Shaping a nanobody against a DUF721 domain protein

The starting design is a nanobody that lays its CDR3 loop across a mostly helical face of a DUF721 domain-containing protein from Bacteroidales.

Target: MVRKSNTLSLGEAIKEFLDQYKHKDKINEAVIISSWSAVMGPNITKLTNDVYFKNGKLIVQLKSPTLRQELLMQRSKITEALNKHLGSNRIKGIVLR

Starting nanobody: QVQLQESGGGLVQPGGSLRLSCAASGSIVRPDAMGWYRQDPGKGRELVALIYSDGTANYAGSVKGRFTISRDNAKNTVYLEMSSLKPEDTAVYYCNAAFLGKYGIVTFFWGQGTQVTVSS

Modelled complex:
Amino acid sequence: MVRKSNTLSLGEAIKEFLDQYKHKDKINEAVIISSWSAVMGPNITKLTNDVYFKNGKLIVQLKSPTLRQELLMQRSKITEALNKHLGSNRIKGIVLR
Amino acid sequence: QVQLQESGGGLVQPGGSLRLSCAASGSIVRPDAMGWYRQDPGKGRELVALIYSDGTANYAGSVKGRFTISRDNAKNTVYLEMSSLKPEDTAVYYCNAAFLGKYGIVTFFWGQGTQVTVSS
Repeated sequence: MVRKSNTLSLGEAIKEFLDQYKHKDKINEAVIISSWSAVMGPNITKLTNDVYFKNGKLIVQLKSPTLRQELLMQRSKITEALNKHLGSNRIKGIVLR
Repeated sequence: QVQLQESGGGLVQPGGSLRLSCAASGSIVRPDAMGWYRQDPGKGRELVALIYSDGTANYAGSVKGRFTISRDNAKNTVYLEMSSLKPEDTAVYYCNAAFLGKYGIVTFFWGQGTQVTVSS
């Protein structure tokens, strides 16, 4: 029994491409934001007020100036760890607030 | 906010004993490890002792058998019992709390330090 190839009309192919593109962007952003808690662990997550992803940067609002100073010294190492968790280089840097 | 408060430093004679304590005040987060480092002026900090949340302890060779680290997880407090003190133990002793992440990420908090001076 010969299986037919998966052929779509031009309109269907464009729609499917756009749907996959939009879906990919949403999944990637949510996964990127969640990488903070996954990498830094529950103790640092409890000391984190909020996490955003904007313009290739992860923006992290912290509860403590002391924590912010400690993490500023490690920004590049943290960025590498987050991207290693994601399996990509989607995060260009972090901003600690 | 995690804040570390050291106490128990001071001046002692050789052969004497001191007990350092360090409480993590205002914290509801249990550190993965707590410990003590010491520093002579103009030098880097040297690990003295570490204790993990499960009670496992590690010591620098120079203090093994003379110092004992312990921790009260309910109070987020770490203790260093120092005996048979030597002039070489003179230093500023810093409390440390560590939070472990993935991929080699370690987040440290430091106390302000307490002076220990061993001299006759």

Nanobody residues are numbered sequentially, without an antibody numbering scheme. The binder's Tyr103 lies against target Val39, Ala81, Lys84 and His85, and its Ile105 against Met40, Lys77, Ile78 and Ala81. Binder Phe99, Thr107 and Phe109 cover target Asn43, Ile44, Leu67 and Leu71, while backbone hydrogen bonds tie the loop to Val39, Glu70, Gln74 and Lys77.

All structures and binding effects here are predictions from computer-built interfaces, not measurements. Each trial makes replacements in the parent, the best nanobody so far.

1. Binder Tyr103 covers the target's Ala81 patch, Gly104 makes a backbone hydrogen bond to Lys77, and Phe109 meets Leu67. Would you agree that Tyr103→Ala/Gly104→Ile/Phe109→Pro binds better than the parent? The prediction disagrees: it is far worse, with no reliable placement on the target. Losing two rings while stiffening the loop probably costs both contact and shape.

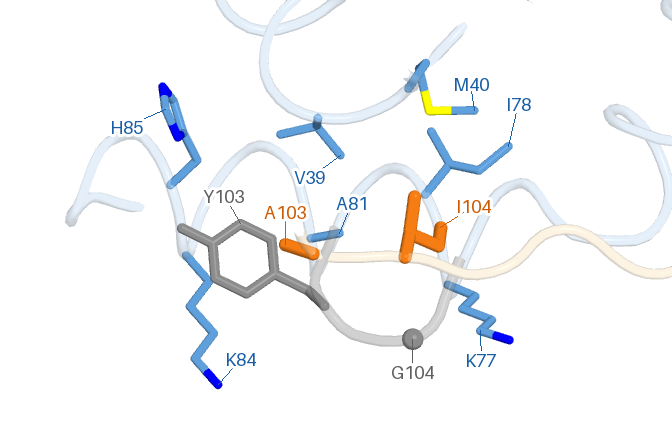
Gly104→Ile and Tyr103→Ala near target Val39, Lys77, Ala81 and His85, with old side chains gray, new ones orange and target residues blue. Here and below, any dashes link polar atoms that lie close in one sampled model; the text goes by what most predictions agree on, which may be fewer bonds.

2. Binder Asp32 and Leu100 have no lasting target contact, while Phe109 rests on target Leu67. With Asp32→Lys/Leu100→Gln/Phe109→Ala, would binding suffer? Yes, predicted binding suffers badly, and no dependable pose emerges. Alanine may leave the leucine uncovered, though the other replacements could matter too.

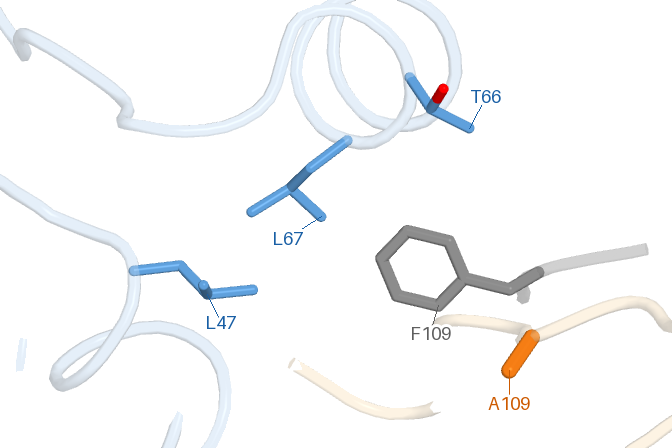
Phe109→Ala near target Leu47, Thr66 and Leu67.

3. Binder Phe99 meets target Asn43, Thr107 meets Ile44 and Leu71, and Phe108 bonds to Glu70 through the backbone. Does Phe99→Tyr/Thr107→Asn/Phe108→Thr undermine the parent's fit? Yes, severely in the model, which cannot settle on a complex. Asparagine's polar amide may suit those greasy neighbors poorly.

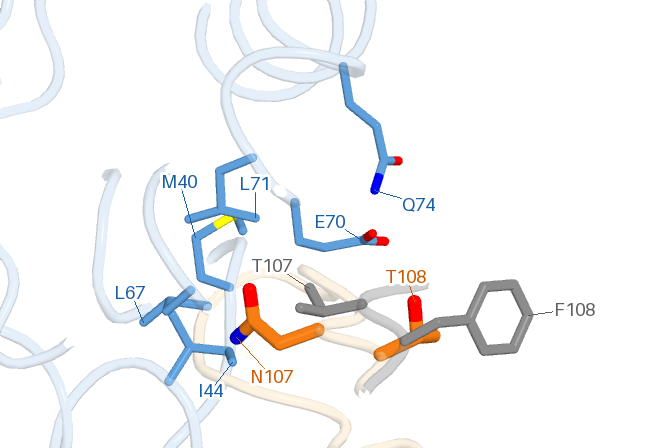
Thr107→Asn and Phe108→Thr, overlaid on the parent's pose, near target Ile44, Glu70 and Leu71.

4. Binder Asp32 has no stable partner, Gly101 grazes target Val39 and Met40, and Phe108 has its backbone bond to Glu70. Is Asp32→Leu/Gly101→Asp/Phe108→Tyr harmful or helpful? It is predicted to be very harmful, leaving the placement uncertain. Position 101 may lack room for a side chain.

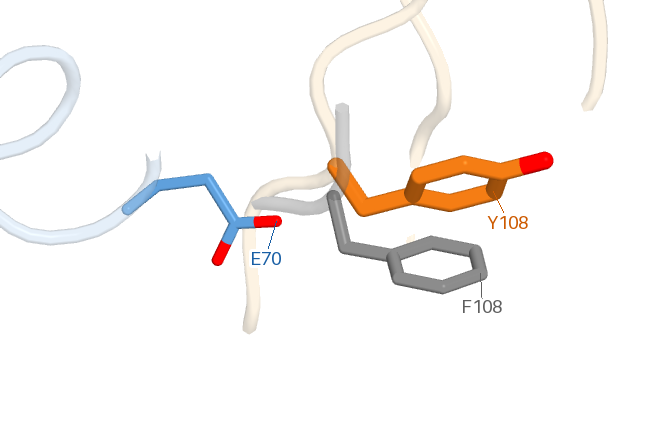
Phe108→Tyr, overlaid on the parent's pose, near target Glu70.

5. Binder Val29 brushes target Asn43 and Lys46, Asp32 holds nothing consistently, and Phe99 leans on Asn43. Val29→Pro/Asp32→Gly/Phe99→Arg makes a better binder: agree or disagree? Disagree; it is modelled as much worse, with no trustworthy pose. Arginine would bring charge near nonpolar surface, and proline and glycine could reshape CDR1.

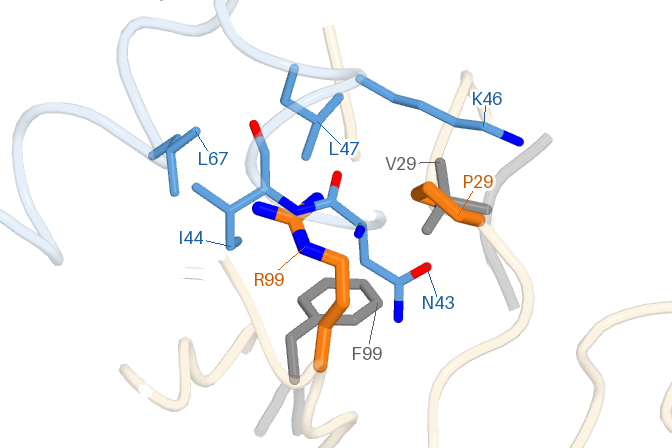
Val29→Pro and Phe99→Arg, overlaid on the parent's pose, near target Asn43, Lys46 and Leu47.

6. Binder Phe99 still touches target Asn43, Thr107 touches Ile44 and Leu71, and Phe108 bonds to Glu70. Would binding suffer with Phe99→Tyr/Thr107→Ile/Phe108→Asp? No, predicted binding improves, and this becomes the parent. Tyr99 reaches target Asn43, Ile44 and Leu47, Ile107 lies against Glu70, Leu71 and Gln74, and binder Phe109 shifts from Leu67 to Glu70. Broader nonpolar contact plausibly outweighs placing Asp108 near the likewise negative Glu70. Trial 3 also had Tyr99, so the contrast lies at positions 107 and 108.

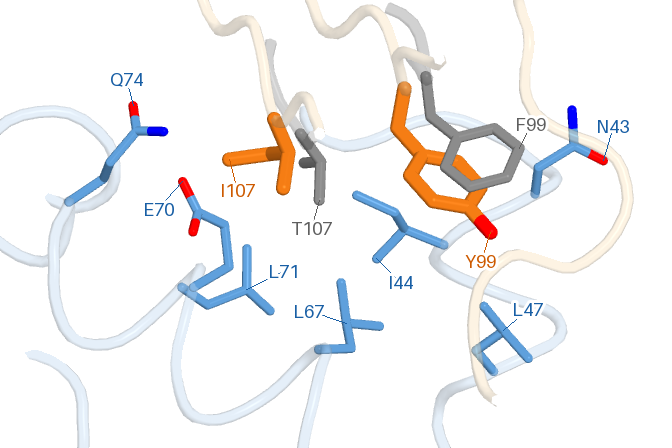
Thr107→Ile and Phe99→Tyr near target Asn43, Ile44, Leu47, Leu71 and Gln74.

7. Binder Tyr103 covers the target's Ala81 patch, Ile107 sits by Leu71, and Phe109 by Glu70. Does Tyr103→Ser/Ile107→Leu/Phe109→Met undermine this arrangement? Yes, the computed loss is large, and no clear pose remains. Removing both rings probably matters more than exchanging isoleucine for leucine.

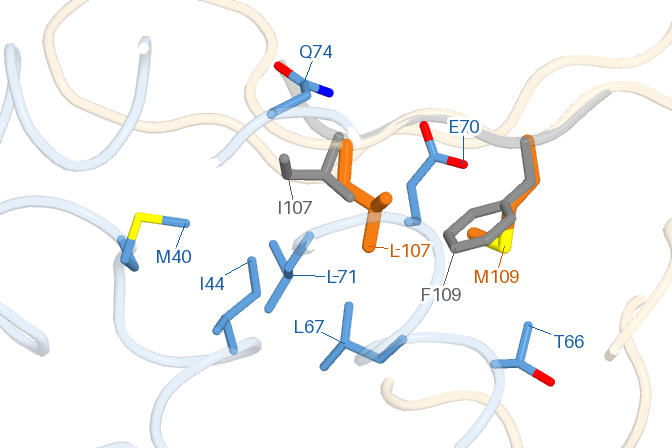
Ile107→Leu and Phe109→Met, overlaid on the parent's pose, near target Leu67, Glu70 and Leu71.

8. Binder Ile107 contacts target Glu70, Leu71 and Gln74, and Asp108 sits near Glu70's matching charge. Is Ile107→Ser/Asp108→Tyr harmful or helpful? Harmful, the model says. Ser107 touches only target Ile44, and Tyr108 finds no lasting partner. Binder Gly104 regains its bond to Lys77, but Tyr99 leaves Leu47 and Phe109 leaves Glu70. Relieving the repulsion apparently cannot repay the lost packing.

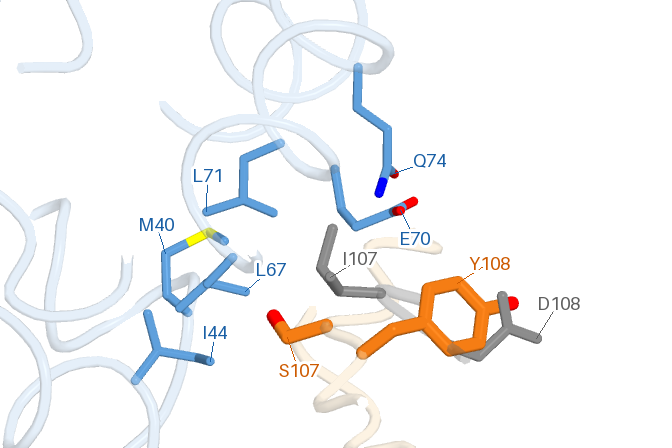
Ile107→Ser and Asp108→Tyr near target Ile44, Glu70, Leu71 and Gln74.

9. Binder Tyr99 spans target Asn43, Ile44 and Leu47, Leu100 skims Met40, and Tyr103 covers the Ala81 patch. Would you agree that Tyr99→His/Leu100→Gly/Tyr103→Asp outdoes the parent? The prediction disagrees strongly, offering no convincing complex. All three replacements shrink side chains, probably stripping away too much nonpolar surface.

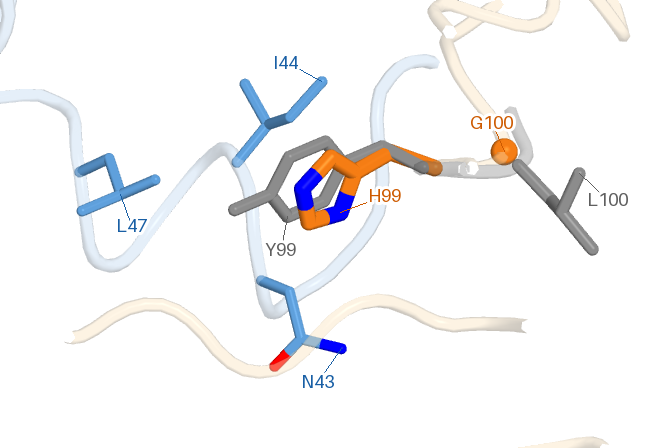
Tyr99→His and Leu100→Gly, overlaid on the parent's pose, near target Asn43, Ile44 and Leu47.

10. Binder Ser27 touches target Thr66, and Ile105 nestles among Met40, Lys77, Ile78 and Ala81. If Ser27→Pro/Ile105→Gln were made, would binding suffer? Yes, greatly, as modelled, and the pose becomes unreliable. Glutamine likely fits this largely hydrophobic site badly, though the proline may contribute.

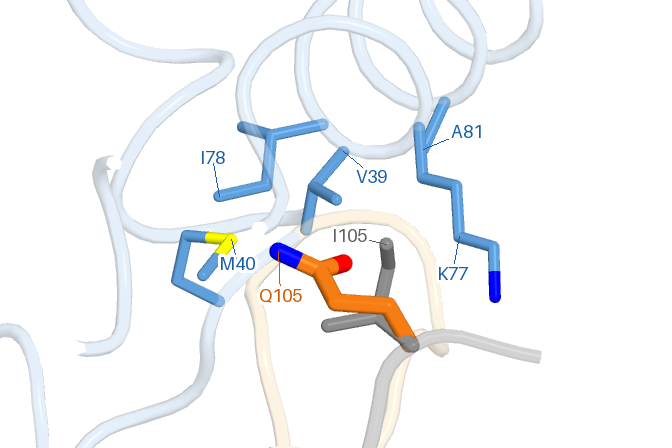
Ile105→Gln, overlaid on the parent's pose, near target Met40, Lys77, Ile78 and Ala81.

11. Binder Gly101 grazes target Val39 and Met40, Lys102 touches Ala38 and pairs backbones with Val39, and Asp108 neighbors Glu70. Does Gly101→Phe/Lys102→Phe/Asp108→Gln undermine the fit? Yes, predicted binding falls sharply, without a settled pose. Two new rings may crowd the close backbone approach.

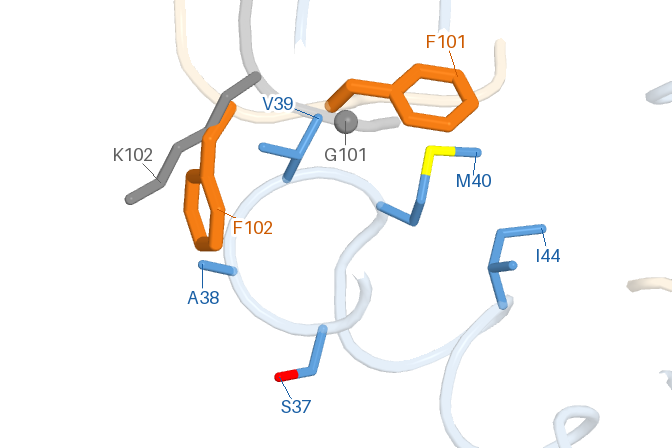
Lys102→Phe and Gly101→Phe near target Ala38, Val39 and Met40.

12. Binder Leu100 skims target Met40, while Tyr103 lies on Val39, Ala81, Lys84 and His85. Is Leu100→Asp/Tyr103→Phe harmful or helpful? Very harmful by prediction, with no dependable placement. The ring survives, so either the tyrosine's hydroxyl matters or aspartate disturbs the loop; this pair cannot tell us which.

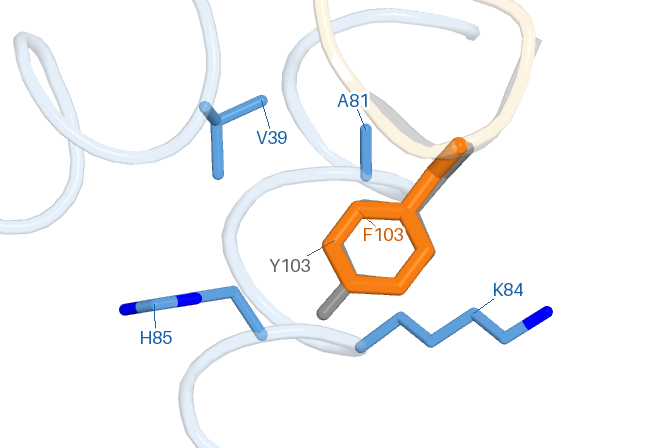
Tyr103→Phe near target Val39, Ala81, Lys84 and His85.

13. Binder Arg30 makes a backbone hydrogen bond to target Asn43, and Ser53 in CDR2 has no regular partner. Arg30→Thr/Ser53→Asp is the better binder: agree or disagree? Agree; it is predicted to bind better and becomes the parent. Thr30 keeps the backbone bond, and Asp53 adds a hydrogen bond to Asn43. A carboxylate is a good acceptor for asparagine's amide, which may explain the pair's gain.

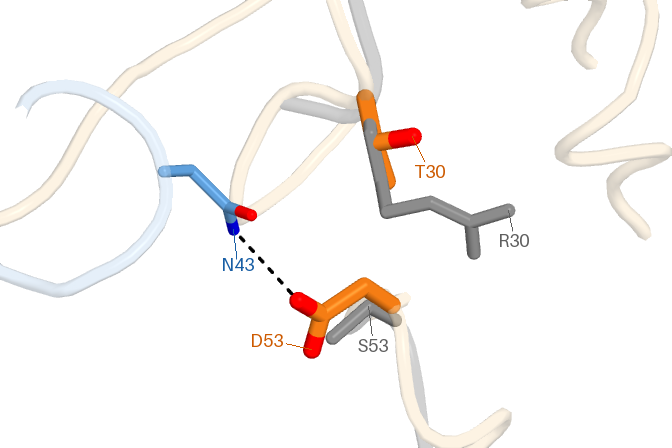
Arg30→Thr and Ser53→Asp near target Asn43.

14. Binder Ser27 brushes target Ser64, Val106 bonds to Gln74 through the backbone, and Phe109 rests on Glu70. Would Ser27→Glu/Val106→Gly/Phe109→Val hurt binding? Yes, heavily, according to the model, which finds no firm pose. Glycine may loosen the loop just as valine shortens the reach of position 109.

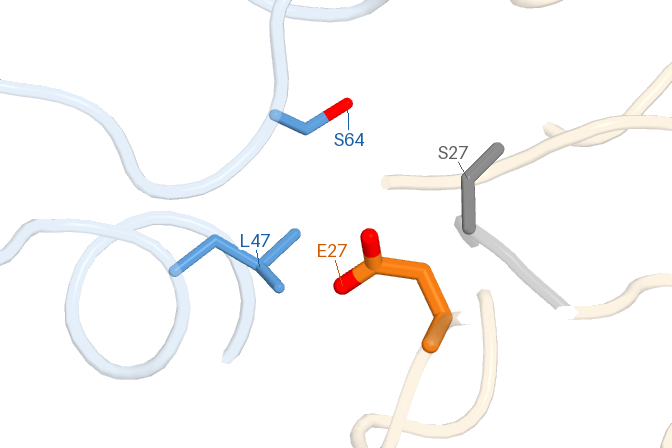
Ser27→Glu near target Leu47 and Ser64.

15. Binder Leu100 skims target Met40, Gly104 has no persistent contact, and Ile107 meets Glu70, Leu71 and Gln74. Does Leu100→Phe/Gly104→Asn/Ile107→Met undermine the parent? Yes, the predicted drop is steep and the placement uncertain. The contacts offer little explanation, though the loop may need glycine's flexibility.

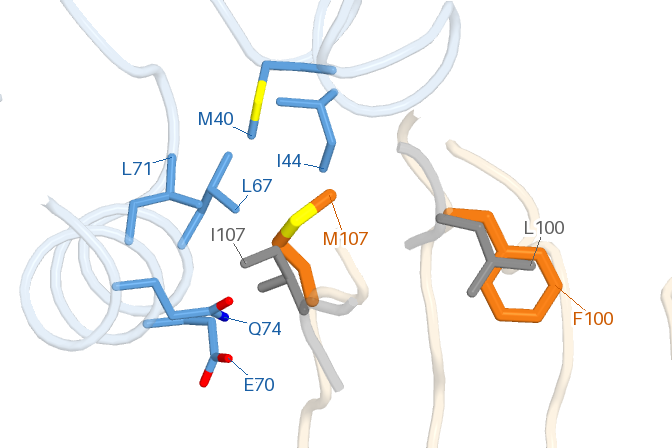
Ile107→Met and Leu100→Phe near target Met40, Leu71 and Gln74.

16. Binder Pro31 grazes target Asn43, Thr56 has no lasting contact, and Tyr99 spans Asn43, Ile44 and Leu47. Is Pro31→Phe/Thr56→Ser/Tyr99→Phe harmful or helpful? Helpful in the prediction, and all three carry forward. Phe99 adds target Leu67, while Phe31 and Ser56 gain no contacts. Binder Ile28 now settles on target Leu47, Ser64 and Leu67, although Thr30's bond and Asp32's packing with Asn43 go, as does Tyr103's contact with Val39. Better burial of the two leucines probably outweighs these losses.

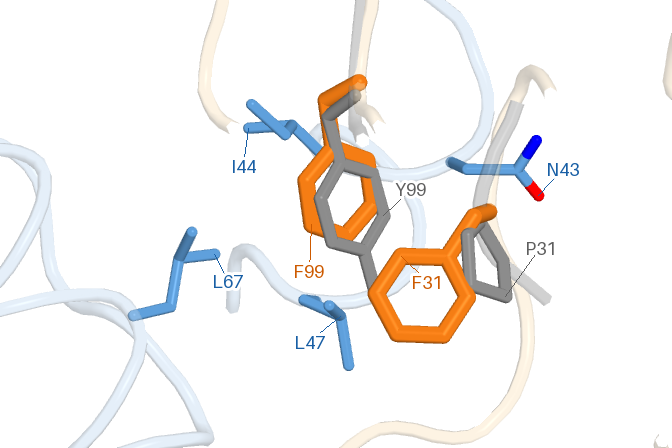
Tyr99→Phe and Pro31→Phe near target Asn43, Ile44, Leu47 and Leu67.

17. Binder Ser27 lightly touches target Ser64 and Thr66, and Phe109 lies on Glu70. Would you agree that Ser27→Gly/Phe109→Tyr binds better? The model disagrees; it is worse. Tyr109 contacts target Thr66 and Glu70 and hydrogen-bonds to Leu67's backbone, and binder Gln1 and Val2 gain contacts with Thr66. But Gly27 has no steady partner, and Ile28 leaves Leu47, Ser64 and Leu67, a loss that seems to outweigh the new bonds.

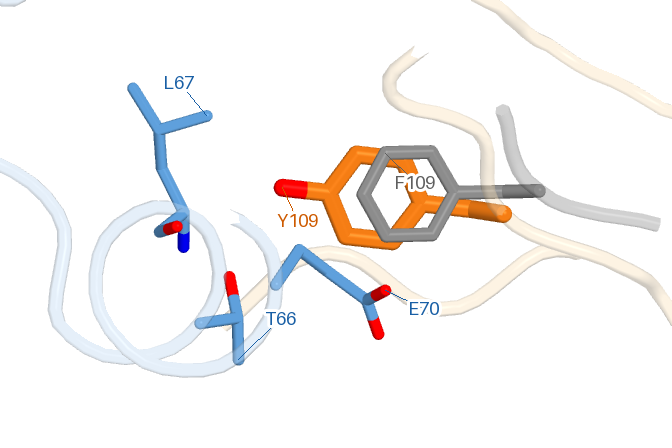
Phe109→Tyr near target Thr66, Leu67 and Glu70.

18. Binder Asp32 now hydrogen-bonds to target Asn43, Tyr103 covers Ala81, Lys84 and His85, and Ile107 meets Leu71 and Gln74. With Asp32→Leu/Tyr103→Glu/Ile107→Thr, would binding suffer? Yes, predicted binding suffers severely, and no credible pose is found. Threonine served in the starting design, so the lost hydrogen bond and ring are likelier causes.

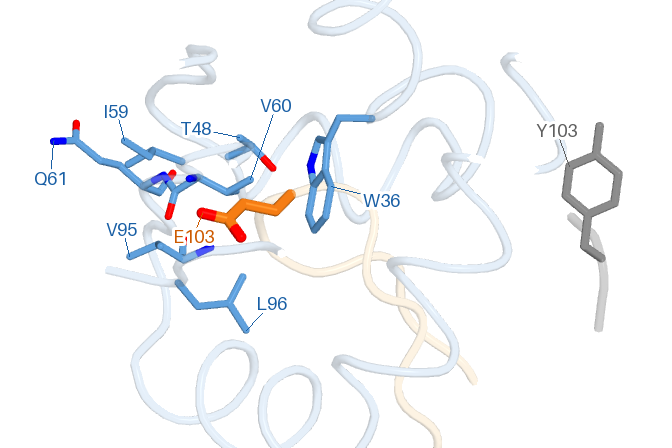
Tyr103→Glu, overlaid on the parent's pose, with target Trp36, Thr48, Ile59 and Val60.

19. Binder Phe31 grazes target Asn43, Phe99 spans Asn43, Ile44, Leu47 and Leu67, and Phe109 rests on Glu70. Does Phe31→Trp/Phe99→Ile/Phe109→Val undermine the parent? Yes, by a wide computed margin. Ile99 keeps only target Ile44, Val109 scarcely reaches Glu70, and Trp31 adds nothing. Binder Tyr103 regains Val39, but Lys102 loses Ala38 and Ile105 loses Lys77. Short, branched side chains apparently cannot match the rings' reach.

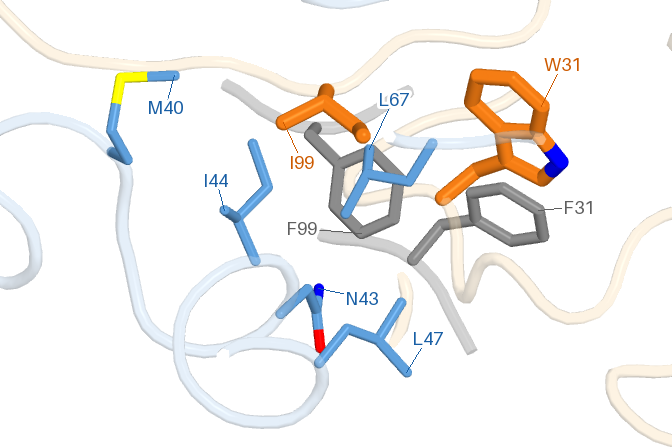
Phe99→Ile and Phe31→Trp near target Asn43, Ile44, Leu47 and Leu67.

The best design comes from trial 16, with a confidently modelled interface and far better predicted binding than the start. It carries Arg30→Thr/Pro31→Phe/Ser53→Asp/Thr56→Ser/Thr107→Ile/Phe108→Asp, with position 99 back to phenylalanine.

Final nanobody: QVQLQESGGGLVQPGGSLRLSCAASGSIVTFDAMGWYRQDPGKGRELVALIYDDGSANYAGSVKGRFTISRDNAKNTVYLEMSSLKPEDTAVYYCNAAFLGKYGIVIDFWGQGTQVTVSS

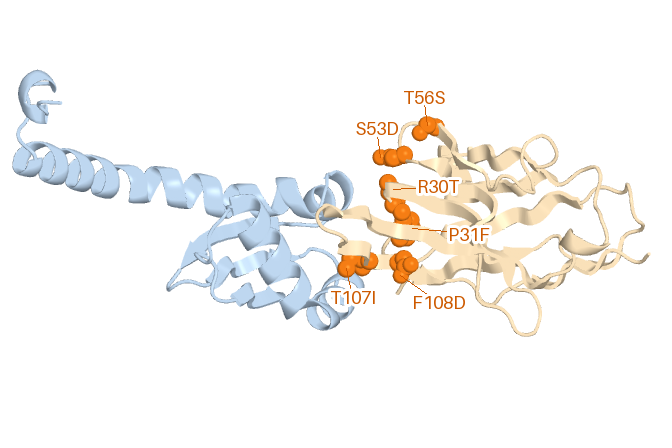
The final complex, with the target pale blue, the binder pale orange and side chains differing from the start as orange spheres.

So what does this target want? Replacements were tested in groups, so individual roles are inferred, but the predictions favor nonpolar cover of its helices. That means binder Phe99 and Ile28 over target Leu47 and Leu67, Ile105 by Met40 and Ile78, and Ile107 by Leu71 and Gln74. They favor keeping binder Tyr103 against target Ala81, Lys84 and His85, and Phe109 against Glu70.

They also favor hydrogen-bond acceptors facing target Asn43, supplied by binder Asp32 and Asp53, and a CDR3 shape that preserves the backbone bonds from Lys102 to target Val39 and from Val106 to Gln74. They count against shrinking the rings at binder positions 99, 103 and 109, putting small or polar side chains in place of the isoleucines at 105 and 107, replacing Leu100, Gly101 or Gly104, and gaining a hydrogen bond at the expense of Ile28's packing.